# Fitting a nanobody to the loops of a cold shock protein

How can one binding surface shelter an exposed aromatic ring while satisfying the charges around it? This site on probable cold shock protein A consists mostly of loops, which display a phenylalanine among glutamates, an arginine and a lysine.

Target sequence: MAQGTVKWFNAEKGFGFIAPEDGSADVFVHYSEIQGNGFRTLEENQRVEFEVGEGAKGPQAQQVHAL

Starting nanobody (VHH): QVQLVESGGGLVQAGDSLRLACAASGITNIRVIMGWFRQAPGKEREYIARISNSTGSTYYADSVKGRYTISRDNAKNTAYLQMNSLKPEDTANYYCAALVLPDRGSGRRRPVYWGQGTQVTVSS

Modelled complex:
């Protein structure tokens, strides 16, 4: 599991980007990967835990948990 | 202050339809996403549908896609959930929720307001 900070997330469109704490490239996040029993959204500057996986359009965050 | 009141729940038979309503107050001129959640006994709350008040964009969980339709009436600040082809598995307490969207880039949190829930029971 990697950690990072939400760079931005568009709640209406359901996607955004995470800046990993290790300084690697920003990682795409789709709302379907956000875990929990809420609206499946993230807030700007929210700390998150996630896995990096391969999506249809390249690398994306998976199993995203807000910290 | 945002307040949400659900209505329209009840006892129906499998195959029936129900229409839930969520009347919201305190959302005039506020960007919100109105959503529906459900929680069956012993299960985690499930996010099932939502609609944006400003863009009209929608989302449906796979468990209800094709059977449920979310809509809204901006003049009444009300979101509706039309539930068709109901199954016993749809038995749950249904909650309306509102996610407030502050100005983009503000860094402000997105508060969530919840209704009290309305029970839907589908018998076989």
């Amino acid at each position: 599991m990697a950690q990072g900070t939400v760079k931005w997330f568009n709640a209406e469109k359901g996607f955004g980007f995470i800046a990993p704490e290790d300084g690697s490239a920003d990682v795409f996040v789709h709302y379907s990967e956000i875990q929990g029993n809420g609206f499946r959204t993230l807030e700007e500057n929210q700390r998150v835990e996630f896995e990096v996986g391969e999506g249809a359009k390249g690398p994306q965050a998976q199993q995203v948990h807000a910290l | 202050q945002v307040q949400l009141v659900e209505s329209g729940g009840g006892l129906v038979q499998a195959g029936d339809s129900l229409r839930l309503a969520c009347a919201a107050s305190g959302i005039t001129n506020i960007r919100v996403i109105m959503g529906w959640f459900r929680q069956a006994p012993g299960k985690e709350r499930e996010y099932i549908a939502r609609i944006s008040n400003s863009t009209g964009s929608t989302y449906y969980a796979d468990s209800v896609k094709g059977r449920y339709t979310i809509s809204r009436d901006n003049a009444k600040n009300t979101a509706y959930l039309q539930m068709n082809s109901l199954k016993p598995e749809d038995t749950a307490n249904y909650y309306c929720a509102a996610l407030v969207l502050p100005d983009r880039g503000s860094g402000r949190r997105r508060p969530v307001y919840w209704g009290q829930g309305t029970q839907v029971t589908v018998s076989s």

All structures and binding changes here come from a computational model judging predicted interfaces, not from measurement. Residues are numbered sequentially along each chain, without an antibody scheme. Each mutant is built on and compared with the incumbent, the best design so far.

## The CDRs and the target's loops

The first mutant is Gly35Ser + Ser54Thr. Binder Gly35 grazes target Phe39, and Ser54, in CDR2, hydrogen-bonds to target Glu12. Put simply, the pair is predicted to make the nanobody stick far less tightly, and is discarded. The model cannot place this mutant reliably, so crowding by either larger side chain is only a conjecture.

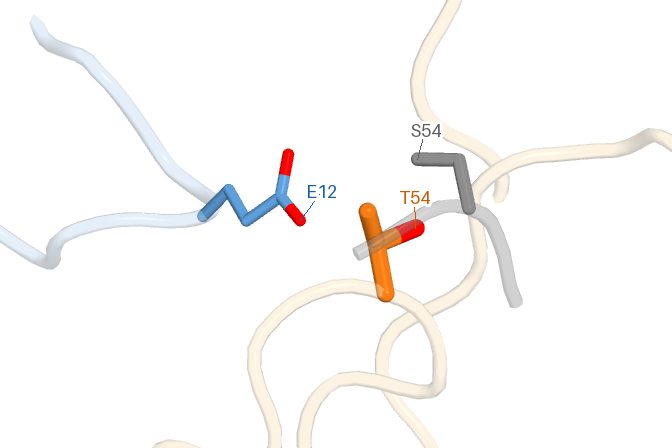
Ser54Thr beside target Glu12, with the old side chain gray, the new one orange and the target blue. In every panel, a dashed line is a polar contact in that particular model; some don't hold up in repeat predictions, and the text doesn't count them.

In Thr55Ile + Arg110Asn, the CDR2 threonine only brushes target Glu12, while the CDR3 arginine hydrogen-bonds to the target backbone at Phe9 and Leu42 and engages Glu43. Owing to these mutations, the modelled complex strengthens, and both are kept. Ile55 packs against target Glu12, and binder Leu101 gains target Ala11. Asn110 retains only the packing and backbone hydrogen bond with Glu43, so the added packing may outweigh the lost bonds.

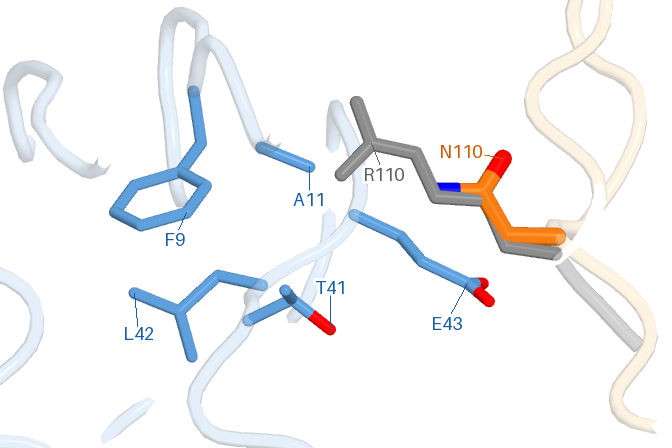
Arg110Asn with target Phe9, Leu42 and Glu43.

Asn53Ile + Ser57Pro alters CDR2, where Asn53 has no lasting partner and Ser57 hydrogen-bonds to the backbone of target Glu12. As modelled, this mutant may well bind less tightly than the incumbent, which stays. Neither new residue holds the target, and proline's lack of a hydrogen-bond donor is a plausible cause.

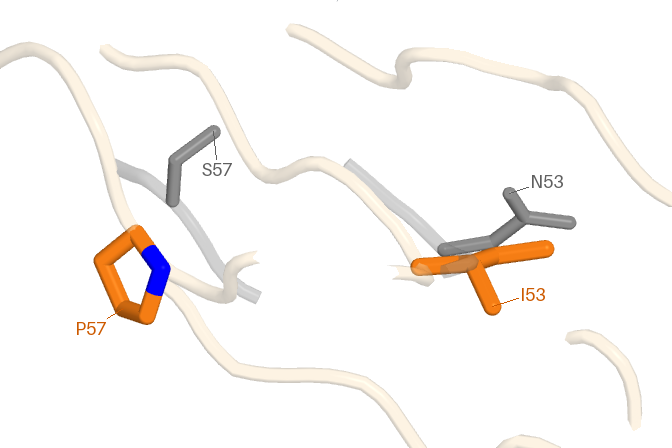
Asn53Ile + Ser57Pro, with the old binder laid onto the new pose and no target residue near enough to draw.

## CDR2 between target Glu12 and Tyr31

Ser52Arg + Tyr59Arg replaces binder residues that rest against target Glu12 and the helical Tyr31, respectively. Predicted binding under these mutations is severely impaired, and they are dropped. No dependable structure emerges, but arginine may be too long for position 52, or be repelled by target Arg40 at position 59.

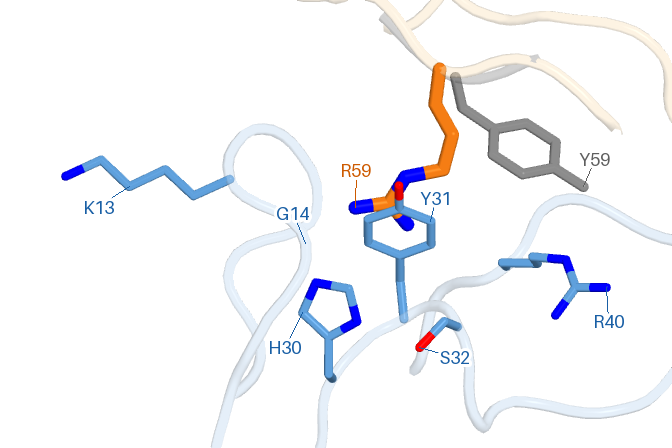
Tyr59Arg laid onto the earlier design's pose, near target Tyr31 and Arg40.

Ser52Asp + Tyr59Val changes the same two contacts. Introduced into the binder, the pair gives a computed affinity that is badly compromised, so the incumbent stands. The binding mode is again uncertain, though aspartate could repel target Glu12 and valine offers Tyr31 less surface.

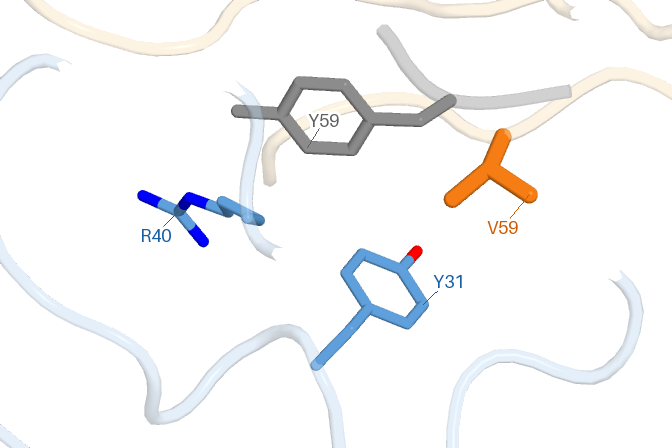
Tyr59Val beside target Tyr31 and Arg40.

Arg50Ser + Tyr59Asp exchanges an arginine that hydrogen-bonds to the backbone of target Ala11, along with the tyrosine lying against target Tyr31. In short, the nanobody is expected to stick more tightly, and this mutant becomes the incumbent. Asp59 packs against target Tyr31 and Arg40, hydrogen-bonding to the first and forming a salt bridge with the second. Ser50 meets target Phe39, and framework Glu44 bonds to target Asn37, although binder Ile33 and Tyr47 lose some packing. Removing a positive charge and adding a negative one probably suits the surroundings of Arg40.

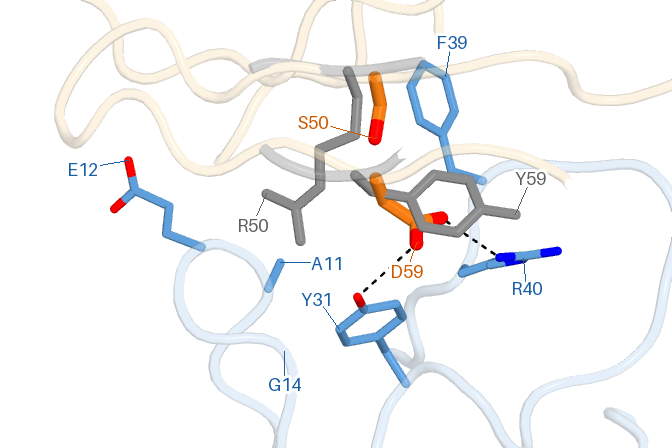
Arg50Ser + Tyr59Asp with target Ala11, Tyr31, Phe39 and Arg40.

Thr58Pro + Asp59Tyr changes a threonine without a steady contact and the aspartate linking target Tyr31 and Arg40. Owing to the pair, the predicted complex weakens greatly, and neither is retained. Tyr59 merely packs against Tyr31, while binder Ser52 and Ser57 lose their hydrogen bonds to target Glu12. The missing salt bridge and distortion of CDR2 by proline could both contribute.

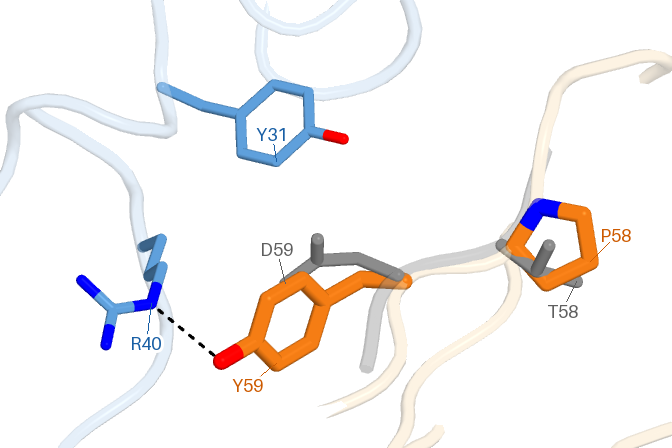
Thr58Pro + Asp59Tyr beside target Tyr31 and Arg40.

## The charged rim and the patch around target Phe39

Arg31His + Arg109Lys replaces two binder arginines, salt-bridged to target Glu12 and Glu43, respectively. By prediction, this mutant may well bind about as tightly as the incumbent, which remains. His31 hydrogen-bonds to Glu12 and Lys109 scarcely reaches Glu43, suggesting that these bridges add little, as is common near solvent.

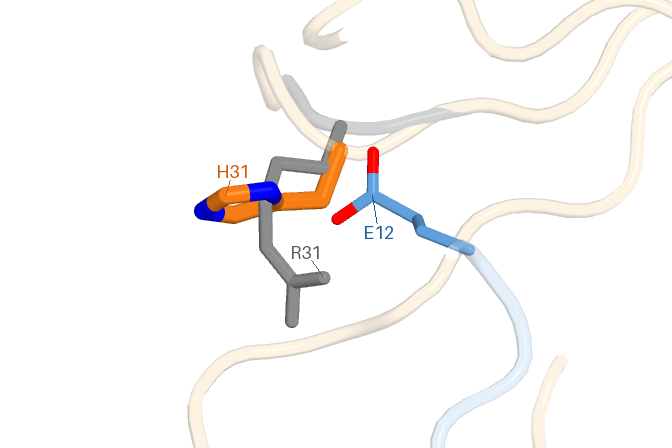
Arg31His beside target Glu12.

Gly35Gln + Ser54Gly revisits the glycine skimming target Phe39 and the serine bonded to target Glu12. Modelled binding is sharply impaired, and the mutant is set aside. Gln35 packs against target Phe39 and Arg40 and bonds to the latter's backbone, but binder Ser50 loses Phe39, and binder positions 44, 52 and 54 lose hydrogen bonds. As serine may have done here, glutamine perhaps takes up space the target needs.

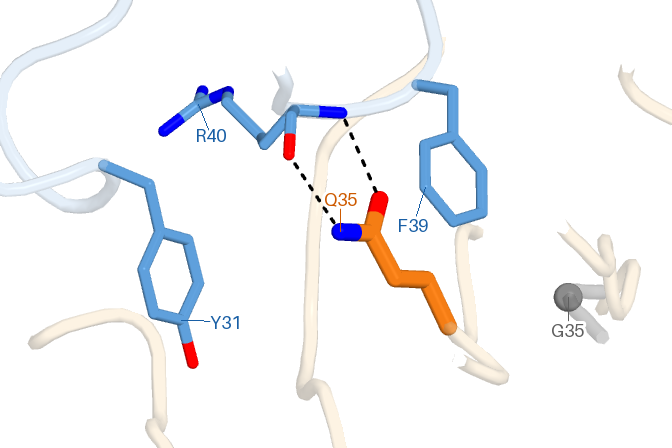
Gly35Gln with target Tyr31, Phe39 and Arg40.

Asp59Val + Leu99Trp replaces the partner of target Tyr31 and Arg40, and a CDR3 leucine lying against target Phe39 and Thr41. Once introduced, the mutations give a heavily compromised predicted affinity and are rejected. Val59 keeps the packing without the polar bonds. Trp99 additionally reaches target Ala11 and Glu43, but binder Leu101, Asn110 and Val112 lose packing, so its bulk may displace its neighbours.

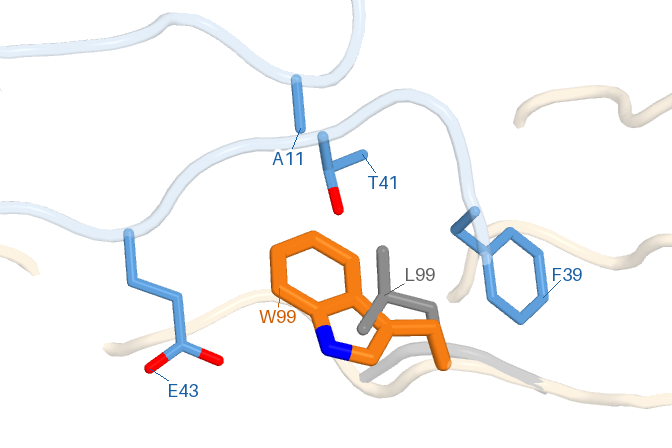
Leu99Trp among target Ala11, Phe39, Thr41 and Glu43.

Asp59Trp + Leu99Asp alters the same salt bridge and hydrophobic contact. Put simply, the model has this binder sticking much less tightly, and the incumbent holds. There is no trustworthy structure to inspect, but removing a carboxylate from target Arg40 and placing one beside Phe39 would plausibly mismatch both.

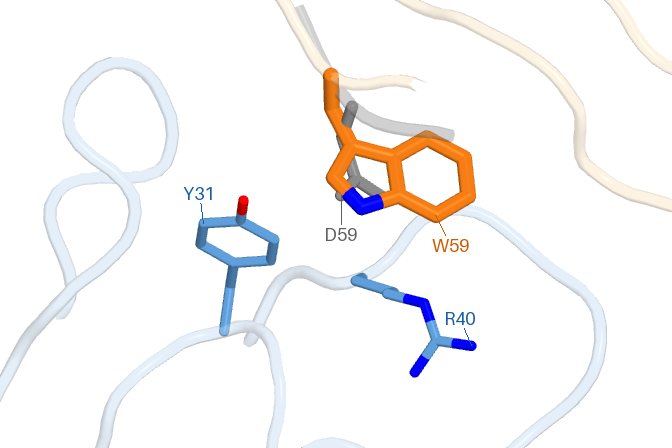
Asp59Trp beside target Tyr31 and Arg40.

Ile33Thr + Ser50Ile changes two binder residues touching target Phe39, with Ile33 of CDR1 also meeting target Ala11. Owing to these changes, the computed complex weakens markedly, and both are abandoned. The geometry is unresolved, though threonine may supply too little nonpolar surface, or branched isoleucine may fit poorly at position 50.

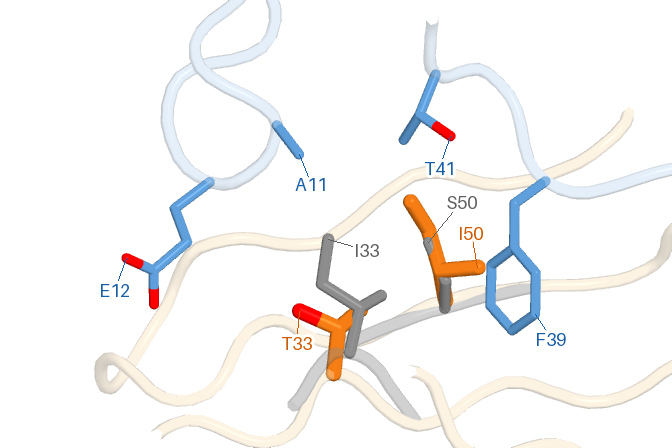
Ile33Thr + Ser50Ile laid onto the earlier design's pose, near target Ala11 and Phe39.

## CDR2, its neighbours and the middle of CDR3

Asp59Tyr + Arg104Pro replaces the aspartate bonded to target Tyr31 and Arg40, and a CDR3 arginine with no persistent contact. Taken as a whole, the modelled mutant may well bind as tightly as the incumbent, which is retained. Tyr59 packs against both target residues without the polar bonds. The contrast with Thr58Pro + Asp59Tyr suggests that Pro58 is harmful, that Pro104 offsets the loss of aspartate, or both.

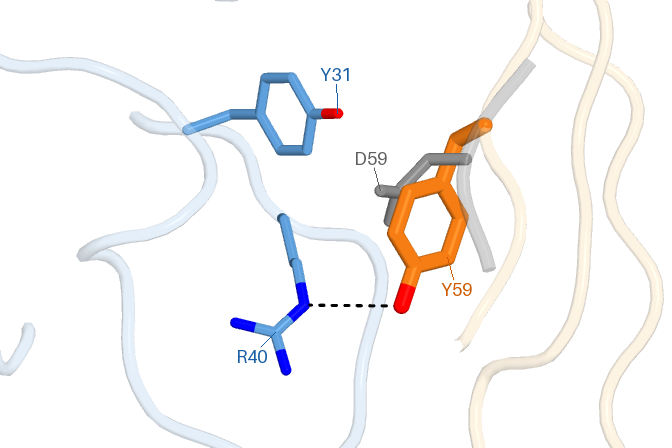
Asp59Tyr beside target Tyr31 and Arg40.

In Ile33Leu + Ser52Gly, the isoleucine contacts target Ala11 and Phe39, and the serine hydrogen-bonds to target Glu12. Binding is predicted to be impaired, and the pair is dropped. Leu33 keeps only Phe39, which binder Val112 loses, while binder positions 52, 55 and 57 all release Glu12. Glycine may loosen CDR2, although leucine's different shape could also matter.

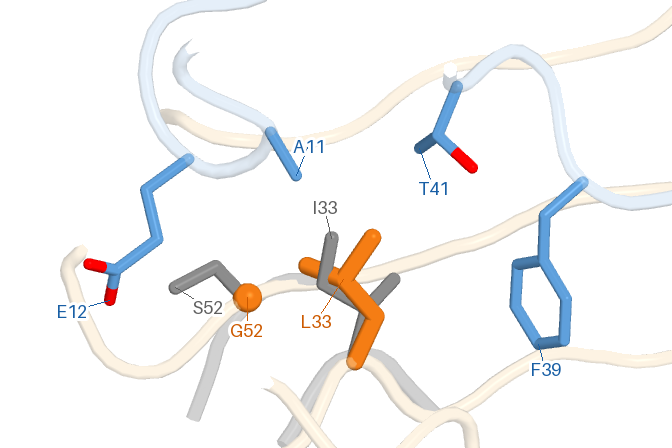
Ile33Leu + Ser52Gly with target Ala11, Glu12 and Phe39.

Ser54Arg + Asp103Pro replaces another hydrogen-bond partner of target Glu12 and a CDR3 aspartate lacking a stable contact. Introduced together, they give an improved computed affinity and are carried forward. Arg54 packs along Glu12 and forms a salt bridge, while binder Ile33 shifts from target Ala11 to Glu12. Charge pairing is an appealing explanation, but Pro103, despite having no steady contact, might help by stiffening CDR3.

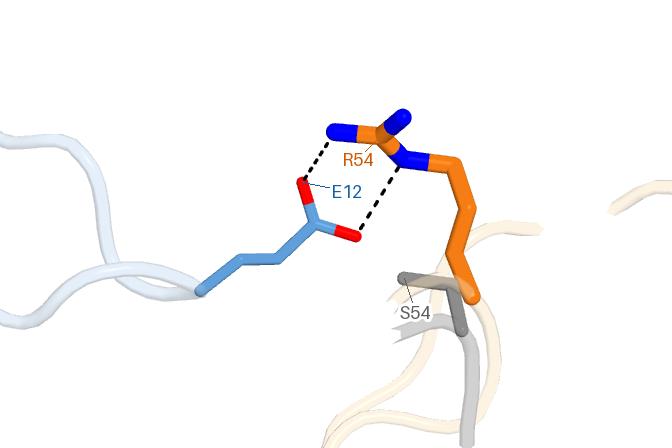
Ser54Arg beside target Glu12.

Pro102Ala + Arg104Pro moves a proline along CDR3. Pro102 has no regular partner, and Arg104 only skims target Phe9, Asn10 and Glu44. Put simply, the pair is predicted to make the nanobody stick more tightly, and is adopted. Ala102 stays clear, Pro104 grazes target Glu44, and binder Arg31 loses its salt bridge to target Glu12. These contacts do not explain the gain, which may reflect loop shape.

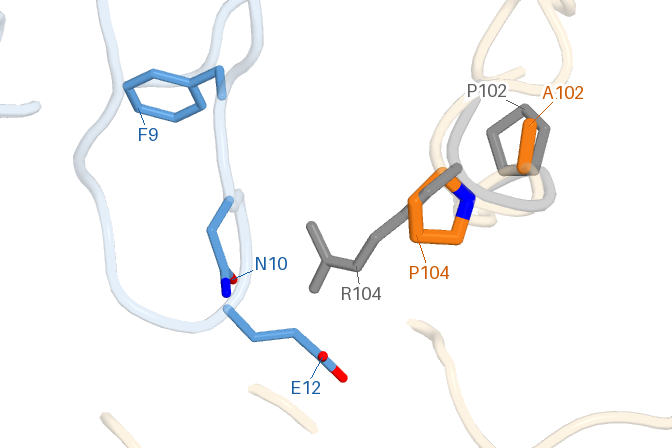
Pro102Ala + Arg104Pro with target Phe9, Asn10 and Glu12.

## The whole interface

The best design carries Arg50Ser + Ser54Arg + Thr55Ile + Tyr59Asp + Pro102Ala + Asp103Pro + Arg104Pro + Arg110Asn. Its interface is modelled with confidence, and its predicted binding is far better than that of the starting nanobody.

Final sequence: QVQLVESGGGLVQAGDSLRLACAASGITNIRVIMGWFRQAPGKEREYIASISNRIGSTDYADSVKGRYTISRDNAKNTAYLQMNSLKPEDTANYYCAALVLAPPGSGRRNPVYWGQGTQVTVSS

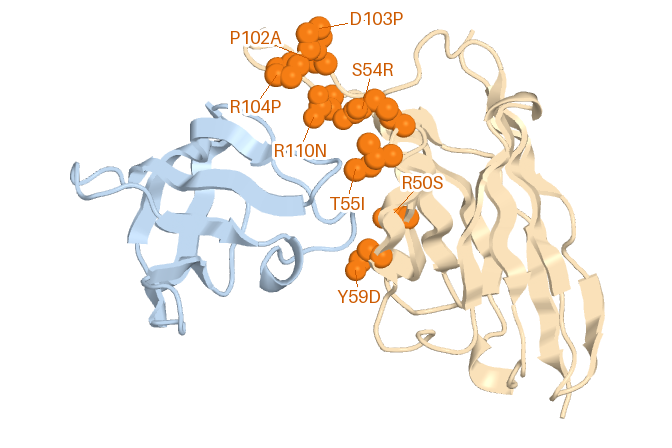
The final complex, with the target pale blue, the binder pale orange and the mutated side chains as orange spheres.

The predictions favor a largely nonpolar cradle for target Phe39, made from binder Ile33, Phe37, Ala97, Leu99 and Val112, with small residues at 35 and 50. Around it they favor matched polar partners: Asp59 for target Tyr31 and Arg40, and Ser52, Arg54 and Ser57 for target Glu12, supported by packing from Ile55. Target Glu43 is held by packing and a backbone hydrogen bond, for which asparagine suffices at binder position 110. Prolines appear welcome at 103 and 104, where CDR3 makes little contact.

Because the mutations come in pairs, individual preferences remain inferences. The predictions argue against enlarging binder position 35, putting bulk or charge at 99, replacing Ile33 or Ser52, and placing proline at 57 or 58. They also disfavor larger side chains that gain contacts at the expense of those already surrounding target Phe39 and Glu12.